# Nanobody mutations against a DUF465 domain-containing protein

Target, a DUF465 domain-containing protein from Motiliproteus: MKTKKLLSKIRAFFDSDLRDVQRQTDSLREVLDKLKKKETVLKSRLENEHDPKARKKLEKKISLVHSQRKKGLDLLKSLHLSDSPERE

Starting nanobody, numbered sequentially along the chain: QVQLVESGGGLVQAGGSLKVSCAASGRTFSTYNMAWFRQAPGKEREFVSGIDWDDKTKYADSVKGRFTISRDNTKNTVSLQMDSLKPEDTAVYYCAAADGYKSGLTTEGNYQYWGQGTQVTVSS

This is the structural model for those sequences.
């Protein structure tokens, strides 16, 4: 999954009515969960891959997925702050 | 909303081992930082071990080298393997969860969801 594609999906969440924020955060958590699963599969493949070229390709994919997960968490933080600024 | 249920507590002799587990339900588990805290009678609840959204771990100095935290994002569980147990480890062990964007894995106030606890008793 490419970073531009992830960012496009995330930006669509911001176009929604604020009353849908809980639905948006749940949807974003599902995307982040799928990204973690993809990262786990890629890391498992890397452990069993011995061809240097194939290993480098897997490492690049893992790095991209990790970056997407970090950016997605930053967005989740932003949605949480805009939804509930007051805490008791 | 996340619900957390601890299990695996019990009575064990000093020097023994025990594994406590925490099952999470109702939410996507991998987006959360997870931690174990413990509270002995008459003492404040203290951080034991945590594992964040990126699988980075931390341990309290008193348990480092003896305890191992792990998570299974397929089963939505976090576990704490406790080896070389001492009577001082006797406590109620609590599982806790916080959104992954919260910094400070050891900071009790960051944790939004808590289990009911499981008793671990280490006899001499």
């Amino acid at each position: 999954m490419k970073t531009k594609k992830l960012l496009s999906k995330i930006r669509a969440f911001f176009d929604s009515d604020l009353r849908d924020v809980q639905r948006q955060t749940d949807s974003l958590r599902e995307v982040l969960d799928k990204l973690k699963k993809k990262e786990t599969v890629l890391k498992s493949r890397l452990e069993n891959e011995h061809d240097p070229k194939a290993r480098k390709k897997l490492e690049k994919k893992i790095s991209l997925v990790h970056s997407q997960r970090k950016k997605g968490l930053d967005l989740l933080k932003s949605l949480h702050l805009s939804d509930s600024p007051e805490r008791e | 909303q996340v619900q957390l249920v601890e299990s695996g507590g019990g009575l064990v002799q000093a020097g023994g081992s025990l594994k406590v587990s925490c099952a999470a339900s109702g939410r996507t588990f991998s987006t959360y930082n997870m931690a174990w805290f413990r509270q002995a009678p008459g003492k404040e609840r203290e951080f034991v071990s945590g594992i964040d959204w990126d699988d980075k771990t931390k341990y309290a100095d008193s348990v480092k080298g003896r305890f191992t935290i792990s998570r299974d994002n397929t089963k939505n569980t976090v576990s704490l393997q406790m080896d070389s147990l001492k009577p001082e480890d006797t406590a109620v062990y609590y599982c806790a969860a916080a959104d992954g964007y919260k910094s400070g894995l050891t900071t009790e106030g960051n944790y939004q969801y808590w289990g009911q606890g499981t008793q671990v008793t280490v006899s001499s």

All structures and outcomes here are computed predictions, not measurements.

## Design 1: T to S at position 31, Y to S at position 32, D to S at position 54

The starting nanobody is the baseline. In its CDR1, T31 packs against target R29 and L32, and Y32 hydrogen-bonds to target R29. In CDR2, D54 makes a salt bridge with target R69 and a hydrogen bond to H66, close to the like-charged E39.

The modeled complex suggests that these mutations greatly loosen binding, and no reliable pose emerges. Three serines probably sacrifice too much packing and charge pairing.

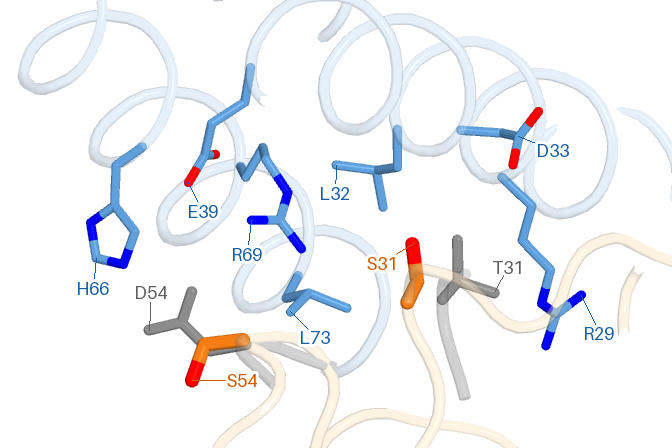
Serines at binder positions 31 and 54, overlaid on the baseline pose near target R29, L32, H66 and R69, with old side chains gray, new ones orange and target residues blue. Each close-up shows one of several predicted models, with close polar atoms joined by dashes; the text follows the consensus of the predictions, so the two can differ.

## Design 2: T to L at position 31, G to K at position 100

Binder T31 rests against target R29 and L32, while G100 in CDR3 only grazes target L73.

Predicted binding moves sharply downward, and the placement is uncertain. Both larger side chains may crowd the interface, and lysine adds positive charge near a basic surface.

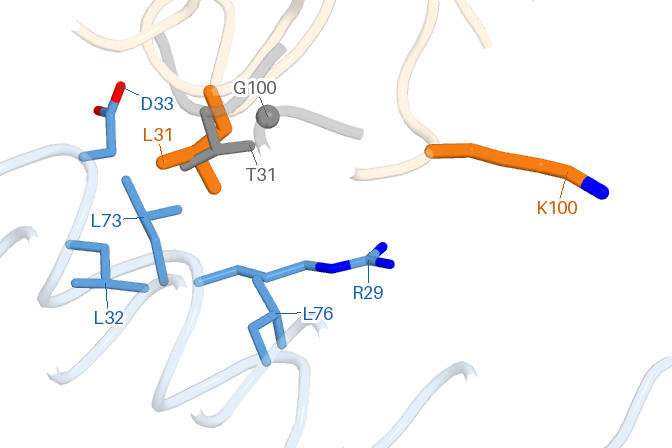
Binder mutations to L31 and K100, with target R29, L32 and L73.

## Design 3: D to E at position 99, K to L at position 102

In CDR3, D99 forms a salt bridge with target R29, and K102 has no stable target contact.

The predicted result is an improvement, and this design becomes the baseline. E99 keeps the bridge, and L102 stays out of contact. Binder T31 gains a hydrogen bond to target R29, while T28 loses its packing on target E30 and Y101 its hydrogen bond to target H80. Glutamate's longer reach or the removal of a positive charge could help; their effects cannot be separated.

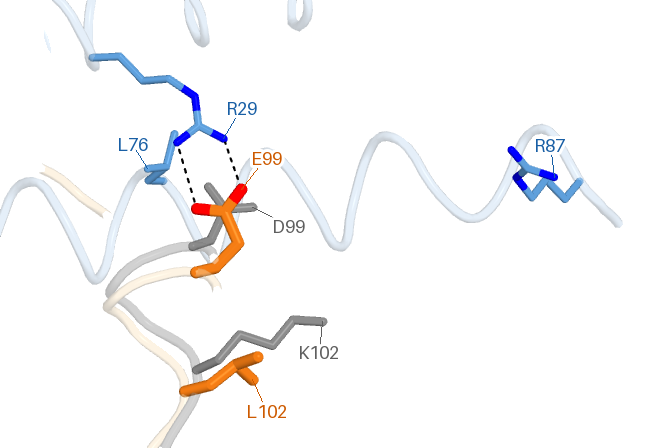
Binder mutations to E99 and L102, with target R29, L76 and R87.

## Design 4: Y to F at position 32, E to T at position 99

Both binder residues engage target R29, Y32 by packing and E99 through a salt bridge.

The likely effect is a large loss in affinity, with no dependable pose. Phenylalanine keeps the ring, so the missing acid is the more obvious suspect, although the lost hydroxyl may also matter.

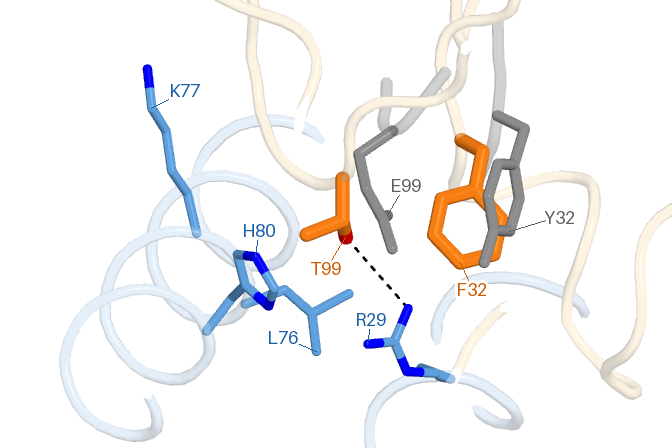
Binder mutations to F32 and T99, with target R29, L76 and H80.

## Design 5: R to Q at position 27, T to D at position 28

In CDR1, R27 lies near the like-charged target R29, and T28 brushes target R29 and D33.

According to the structural model, binding decreases steeply and the pose is unresolved. Any relief from removing the arginine may be outweighed by placing an acid beside target D33.

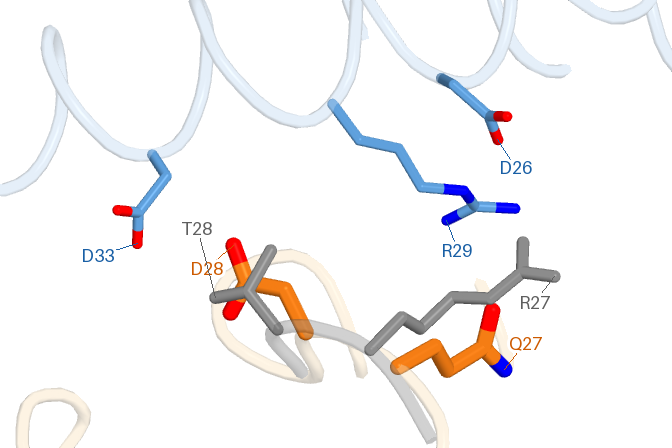
Binder Q27 and D28, overlaid on the baseline pose near target D26, R29 and D33.

## Design 6: R to Y at position 27, Y to R at position 32, Y to I at position 101

Binder R27 and Y32 both lie by target R29. Y101 in CDR3 packs against target L76, K77 and H80.

The model suggests much looser binding and finds no convincing pose. The new arginine may repel target R29, and isoleucine lacks tyrosine's broad packing face.

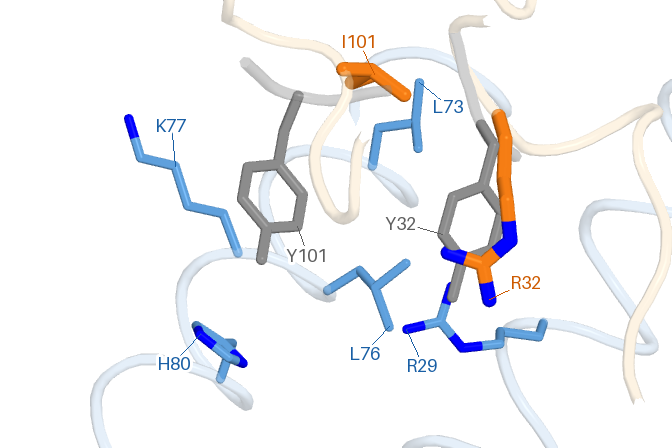
Binder R32 and I101, overlaid on the baseline pose near target R29, L76, K77 and H80.

## Design 7: D to Y at position 55, E to L at position 99, Y to I at position 101

Binder D55 in CDR2 and E99 form salt bridges with target K36 and R29, respectively, while Y101 covers target L76, K77 and H80.

The predicted direction is strongly downward, without a settled pose. Losing two charge pairs and an aromatic ring together is a plausible cause.

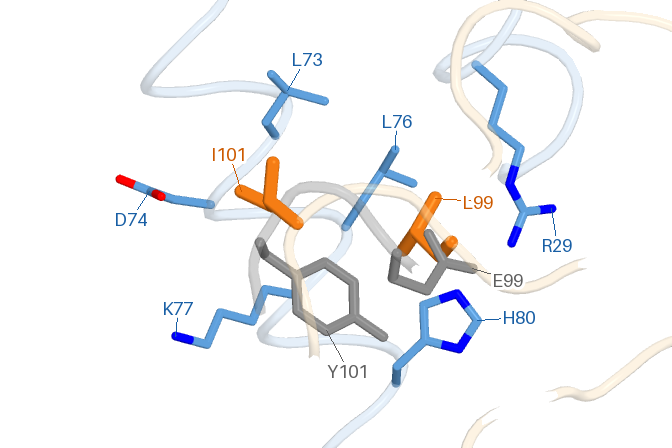
Binder mutations to L99 and I101, with target R29, L76, K77 and H80.

## Design 8: R to W at position 27, Y to H at position 101

Binder R27 sits near target R29, and Y101 lies against target L76, K77 and H80.

The prediction is a major setback, with no trustworthy placement. The smaller, more polar histidine may cover this patch poorly, or tryptophan may not fit at position 27.

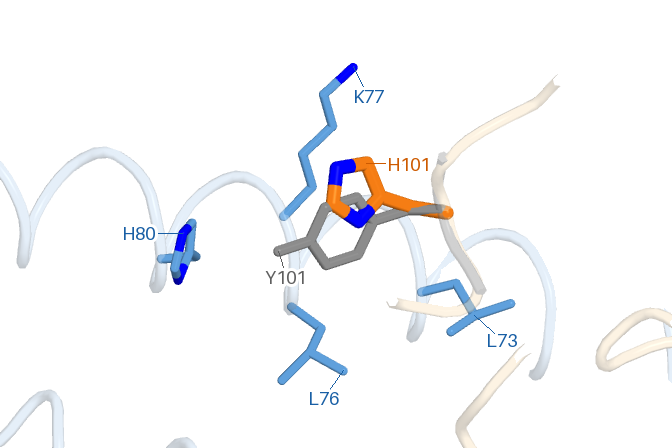
Binder H101, overlaid on the baseline pose near target L73, L76, K77 and H80.

## Design 9: T to M at position 31, Y to E at position 32, W to I at position 53

Binder T31 hydrogen-bonds to target R29 and packs on L32 and L73, while Y32 leans on target R29. W53 in CDR2 packs against target R69, K70 and L73, with a backbone hydrogen bond to R69.

Affinity probably falls a long way, and the model cannot place the nanobody reliably. A possible charge pair with target R29 apparently cannot make up for two rings and a hydroxyl.

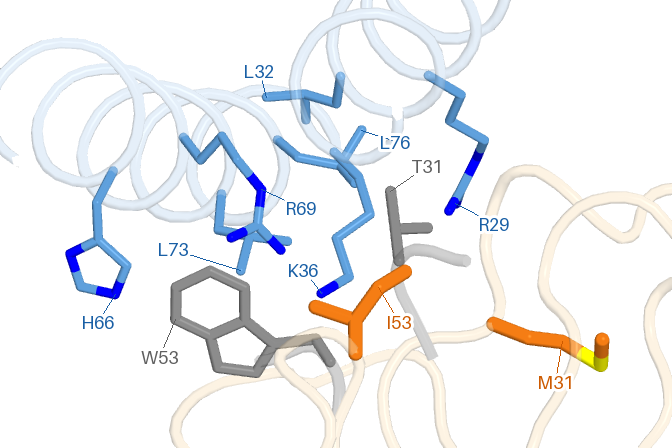
Binder M31 and I53, overlaid on the baseline pose near target R29, L32, R69 and L73.

## Design 10: S to L at position 30, D to T at position 54

Binder S30 in CDR1 hydrogen-bonds to target D33, and D54 engages target H66 and R69.

In the structural model, binding decreases greatly and no firm pose remains. Leucine's side chain cannot hydrogen-bond and threonine cannot form a salt bridge, so both sites probably suffer.

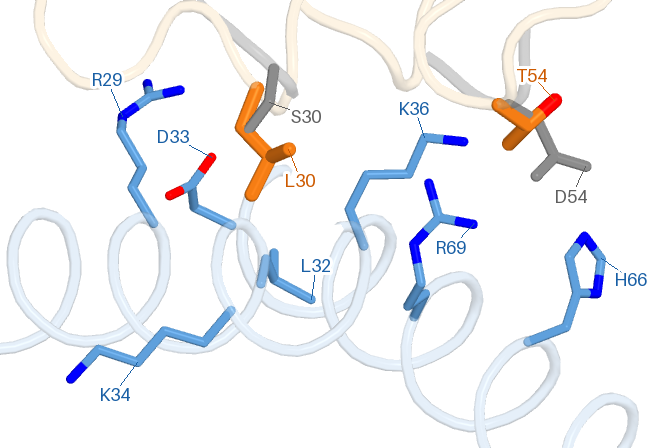
Binder L30 and T54, overlaid on the baseline pose near target D33, H66 and R69.

## Design 11: K to E at position 58, E to D at position 99

Binder K58 in CDR2 has no lasting target contact, and E99 pairs with target R29.

The modeled complex suggests looser binding, so the baseline stands. D99 retains the bridge, and E58 stays out of contact. Binder R27 gains a salt bridge to target E30, T28 packs on that same residue, and Y32 hydrogen-bonds to target R29. These gains do not explain the decline. It fits a preference for glutamate at position 99, though that mutation is not isolated.

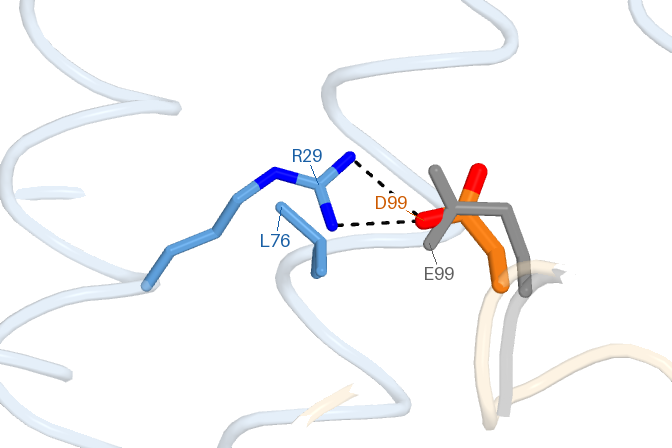
Binder mutation from E99 to D99, with target R29 and L76.

## Design 12: R to K at position 27, D to Y at position 54

Binder R27 neighbors target R29. D54 bonds to target H66 and R69, despite the nearby acid E39.

Predicted binding heads far downward, and the pose is indeterminate. Lysine preserves the charge at position 27, so suspicion falls mainly on the bulky, neutral tyrosine replacing the partner of target R69.

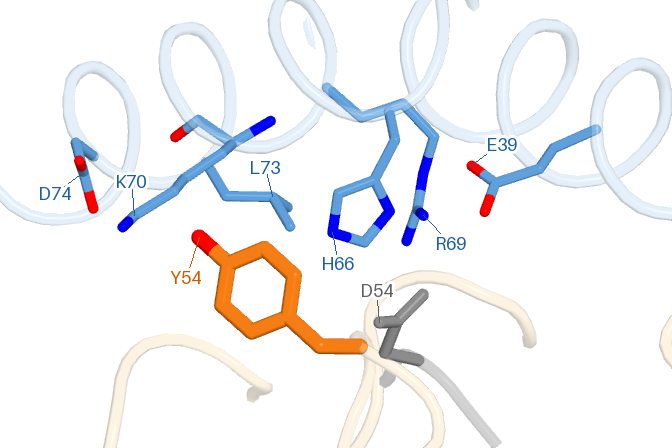
Binder mutation to Y54, with target E39, H66 and R69.

## Design 13: Y to R at position 32, W to S at position 53, D to P at position 54

Binder Y32 packs on target R29, W53 on target R69, K70 and L73, and D54 bonds to target H66 and R69.

The computed outcome is a severe setback, and the nanobody adopts a different pose. Its S53 hydrogen-bonds to target E39, H66 and R69, its P54 packs on target E39, T40 and K43, and its R32 has no stable contact. These interactions seem a poor exchange for aromatic packing and a salt bridge.

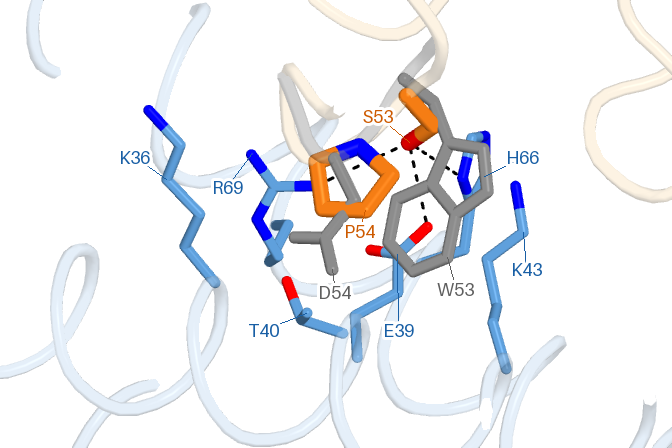
Binder S53 and P54 near target E39, T40, K43, H66 and R69, with the baseline laid onto the new pose.

## Design 14: E to F at position 99, Y to V at position 101

Binder E99 pairs with target R29, and Y101 rests on target L76, K77 and H80.

A large loss in affinity is expected, and no credible pose appears. Hydrophobicity alone seems insufficient, since phenylalanine lacks the charge and valine the reach of the residues they replace.

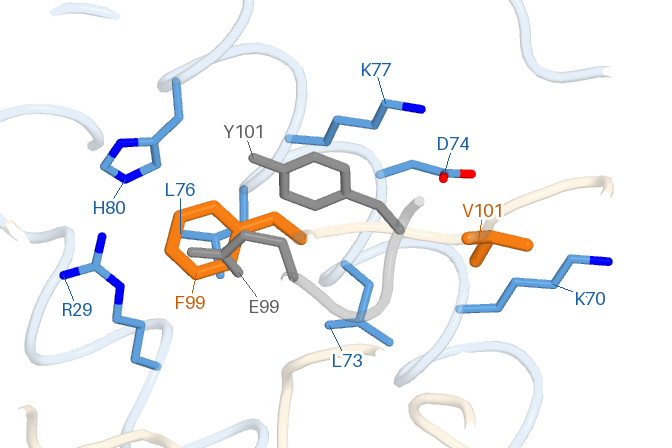
Binder mutations to F99 and V101, with target R29, L76, K77 and H80.

## Design 15: T to H at position 28, E to K at position 99

Binder T28 lightly contacts target R29 and D33, while E99 forms its salt bridge with R29.

According to the model, binding drops sharply and the placement is unreliable. The charge reversal probably turns attraction to target R29 into repulsion, and histidine may add crowding.

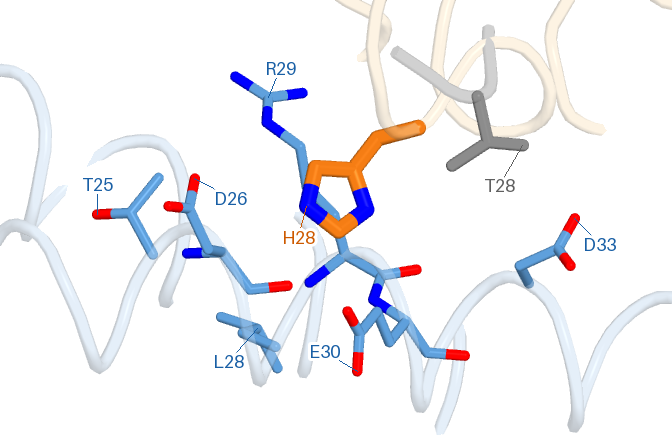
Binder H28, overlaid on the baseline pose near target R29, E30 and D33.

## Design 16: W to V at position 53, Y to E at position 101

Binder W53 and Y101 together cover a helical stretch of the target from R69 to H80.

Modeling suggests far looser binding, with no well-defined pose. Both rings are gone, and glutamate probably suits target L76 poorly despite the neighboring K77.

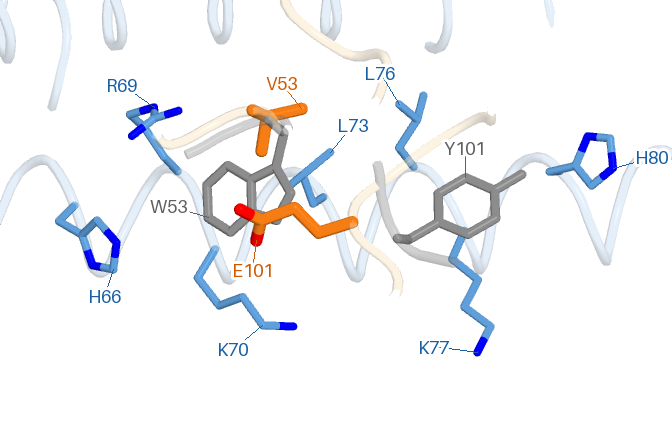
Binder V53 and E101, overlaid on the baseline pose near target R69, L73, L76 and K77.

## Design 17: D to E at position 55, Y to L at position 101

Binder D55 pairs with target K36, and Y101 packs on target L76, K77 and H80.

The predicted trend is steeply downward, and the pose is uncertain. Position 55 keeps its charge, which points toward the lost tyrosine, although the longer acid could also fit badly.

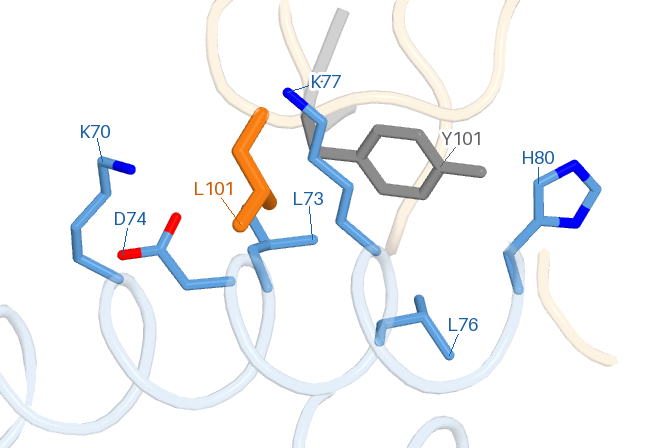
Binder L101, overlaid on the baseline pose near target L76, K77 and H80.

## Design 18: K to E at position 58, G to E at position 109

Neither binder K58 in CDR2 nor G109 in CDR3 contacts the target consistently.

The prediction is an improvement, and both mutations join the baseline. Neither glutamate makes a stable contact, but binder E99 now packs on target H80, and Y101 regains its hydrogen bond to that histidine. Added negative charge may complement the basic site, or CDR3 may shift. E58 also appears in the weaker design 11, so it is no guarantee of a gain.

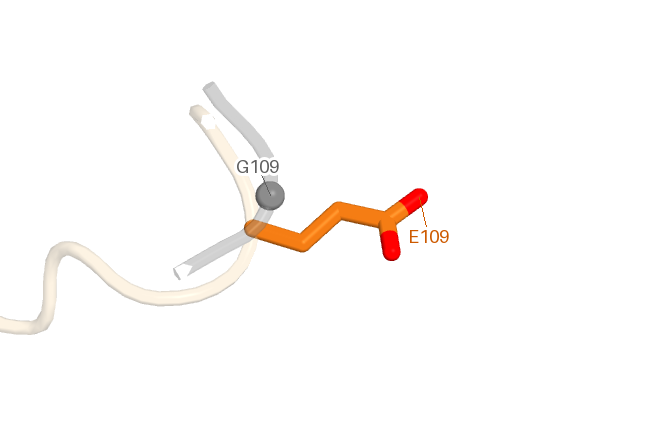
Binder mutation to E109, with no target residue close enough to be drawn.

## Design 19: F to I at position 29, S to T at position 30, E to R at position 108

Binder S30 hydrogen-bonds to target D33. F29 in CDR1 and E108 in CDR3 have no persistent target contacts.

Affinity probably rises, and this design becomes the baseline. T30 keeps the hydrogen bond and adds packing on target D33 and K36, while I29 and R108 stay out of contact. Binder T28 gains a hydrogen bond to target D33, and T31 gains packing on target L73. Threonine's extra methyl group may improve the fit, but the other two mutations could contribute indirectly.

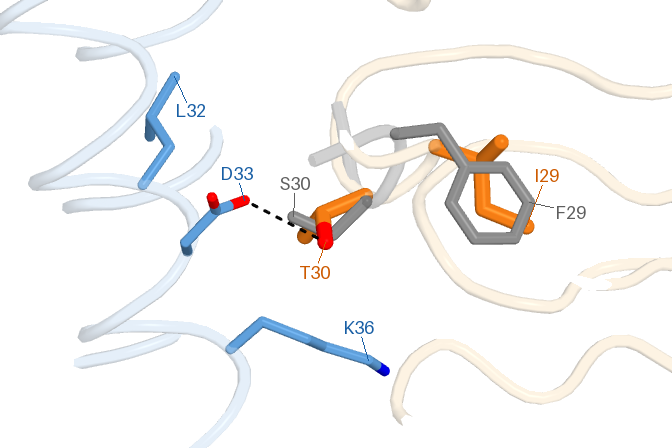
Binder mutations to I29 and T30, with target L32, D33 and K36.

## The final design and the target's preferences

Design 19 is the best overall, with a confidently modeled interface and predicted binding far stronger than at the start. It carries I29, T30, E58, E99, L102, R108 and E109.

Final sequence: QVQLVESGGGLVQAGGSLKVSCAASGRTITTYNMAWFRQAPGKEREFVSGIDWDDKTEYADSVKGRFTISRDNTKNTVSLQMDSLKPEDTAVYYCAAAEGYLSGLTTRENYQYWGQGTQVTVSS

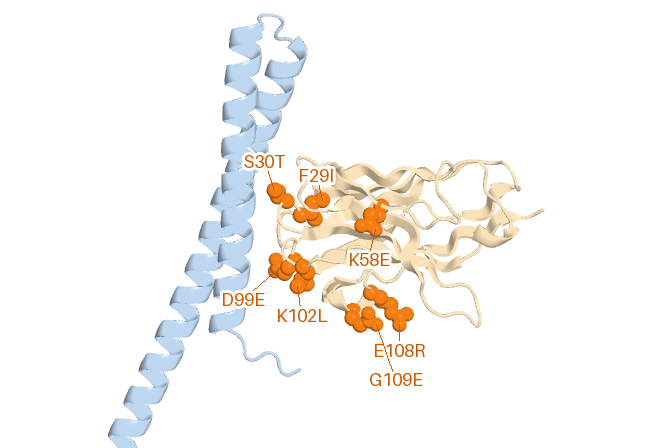
The final complex, with the target pale blue, the binder pale orange and side chains that differ from the start as orange spheres.

Every design combines mutations, so preferences at single positions are inferences. The predictions favor acids facing the target's basic residues: binder E99 against R29, D54 against R69 and H66, and D55 against K36. They also favor large aromatics, with binder W53 on target R69, K70 and L73, Y101 on target L73, L76, K77 and H80, and Y32 on target R29. Small hydroxyl-bearing residues suit CDR1, where T28 and T30 hydrogen-bond to target D33, and T31 bonds to target R29 while packing on L32 and L73.

The predictions disfavor removing those acids or rings, enlarging position 31, or putting a positive charge at position 32 or 99. Designs that replace binder R27 also fare poorly, despite its proximity to target R29. The computed gains come from designs that combine conservative mutations at contact positions, or none there at all, with changes outside direct contact.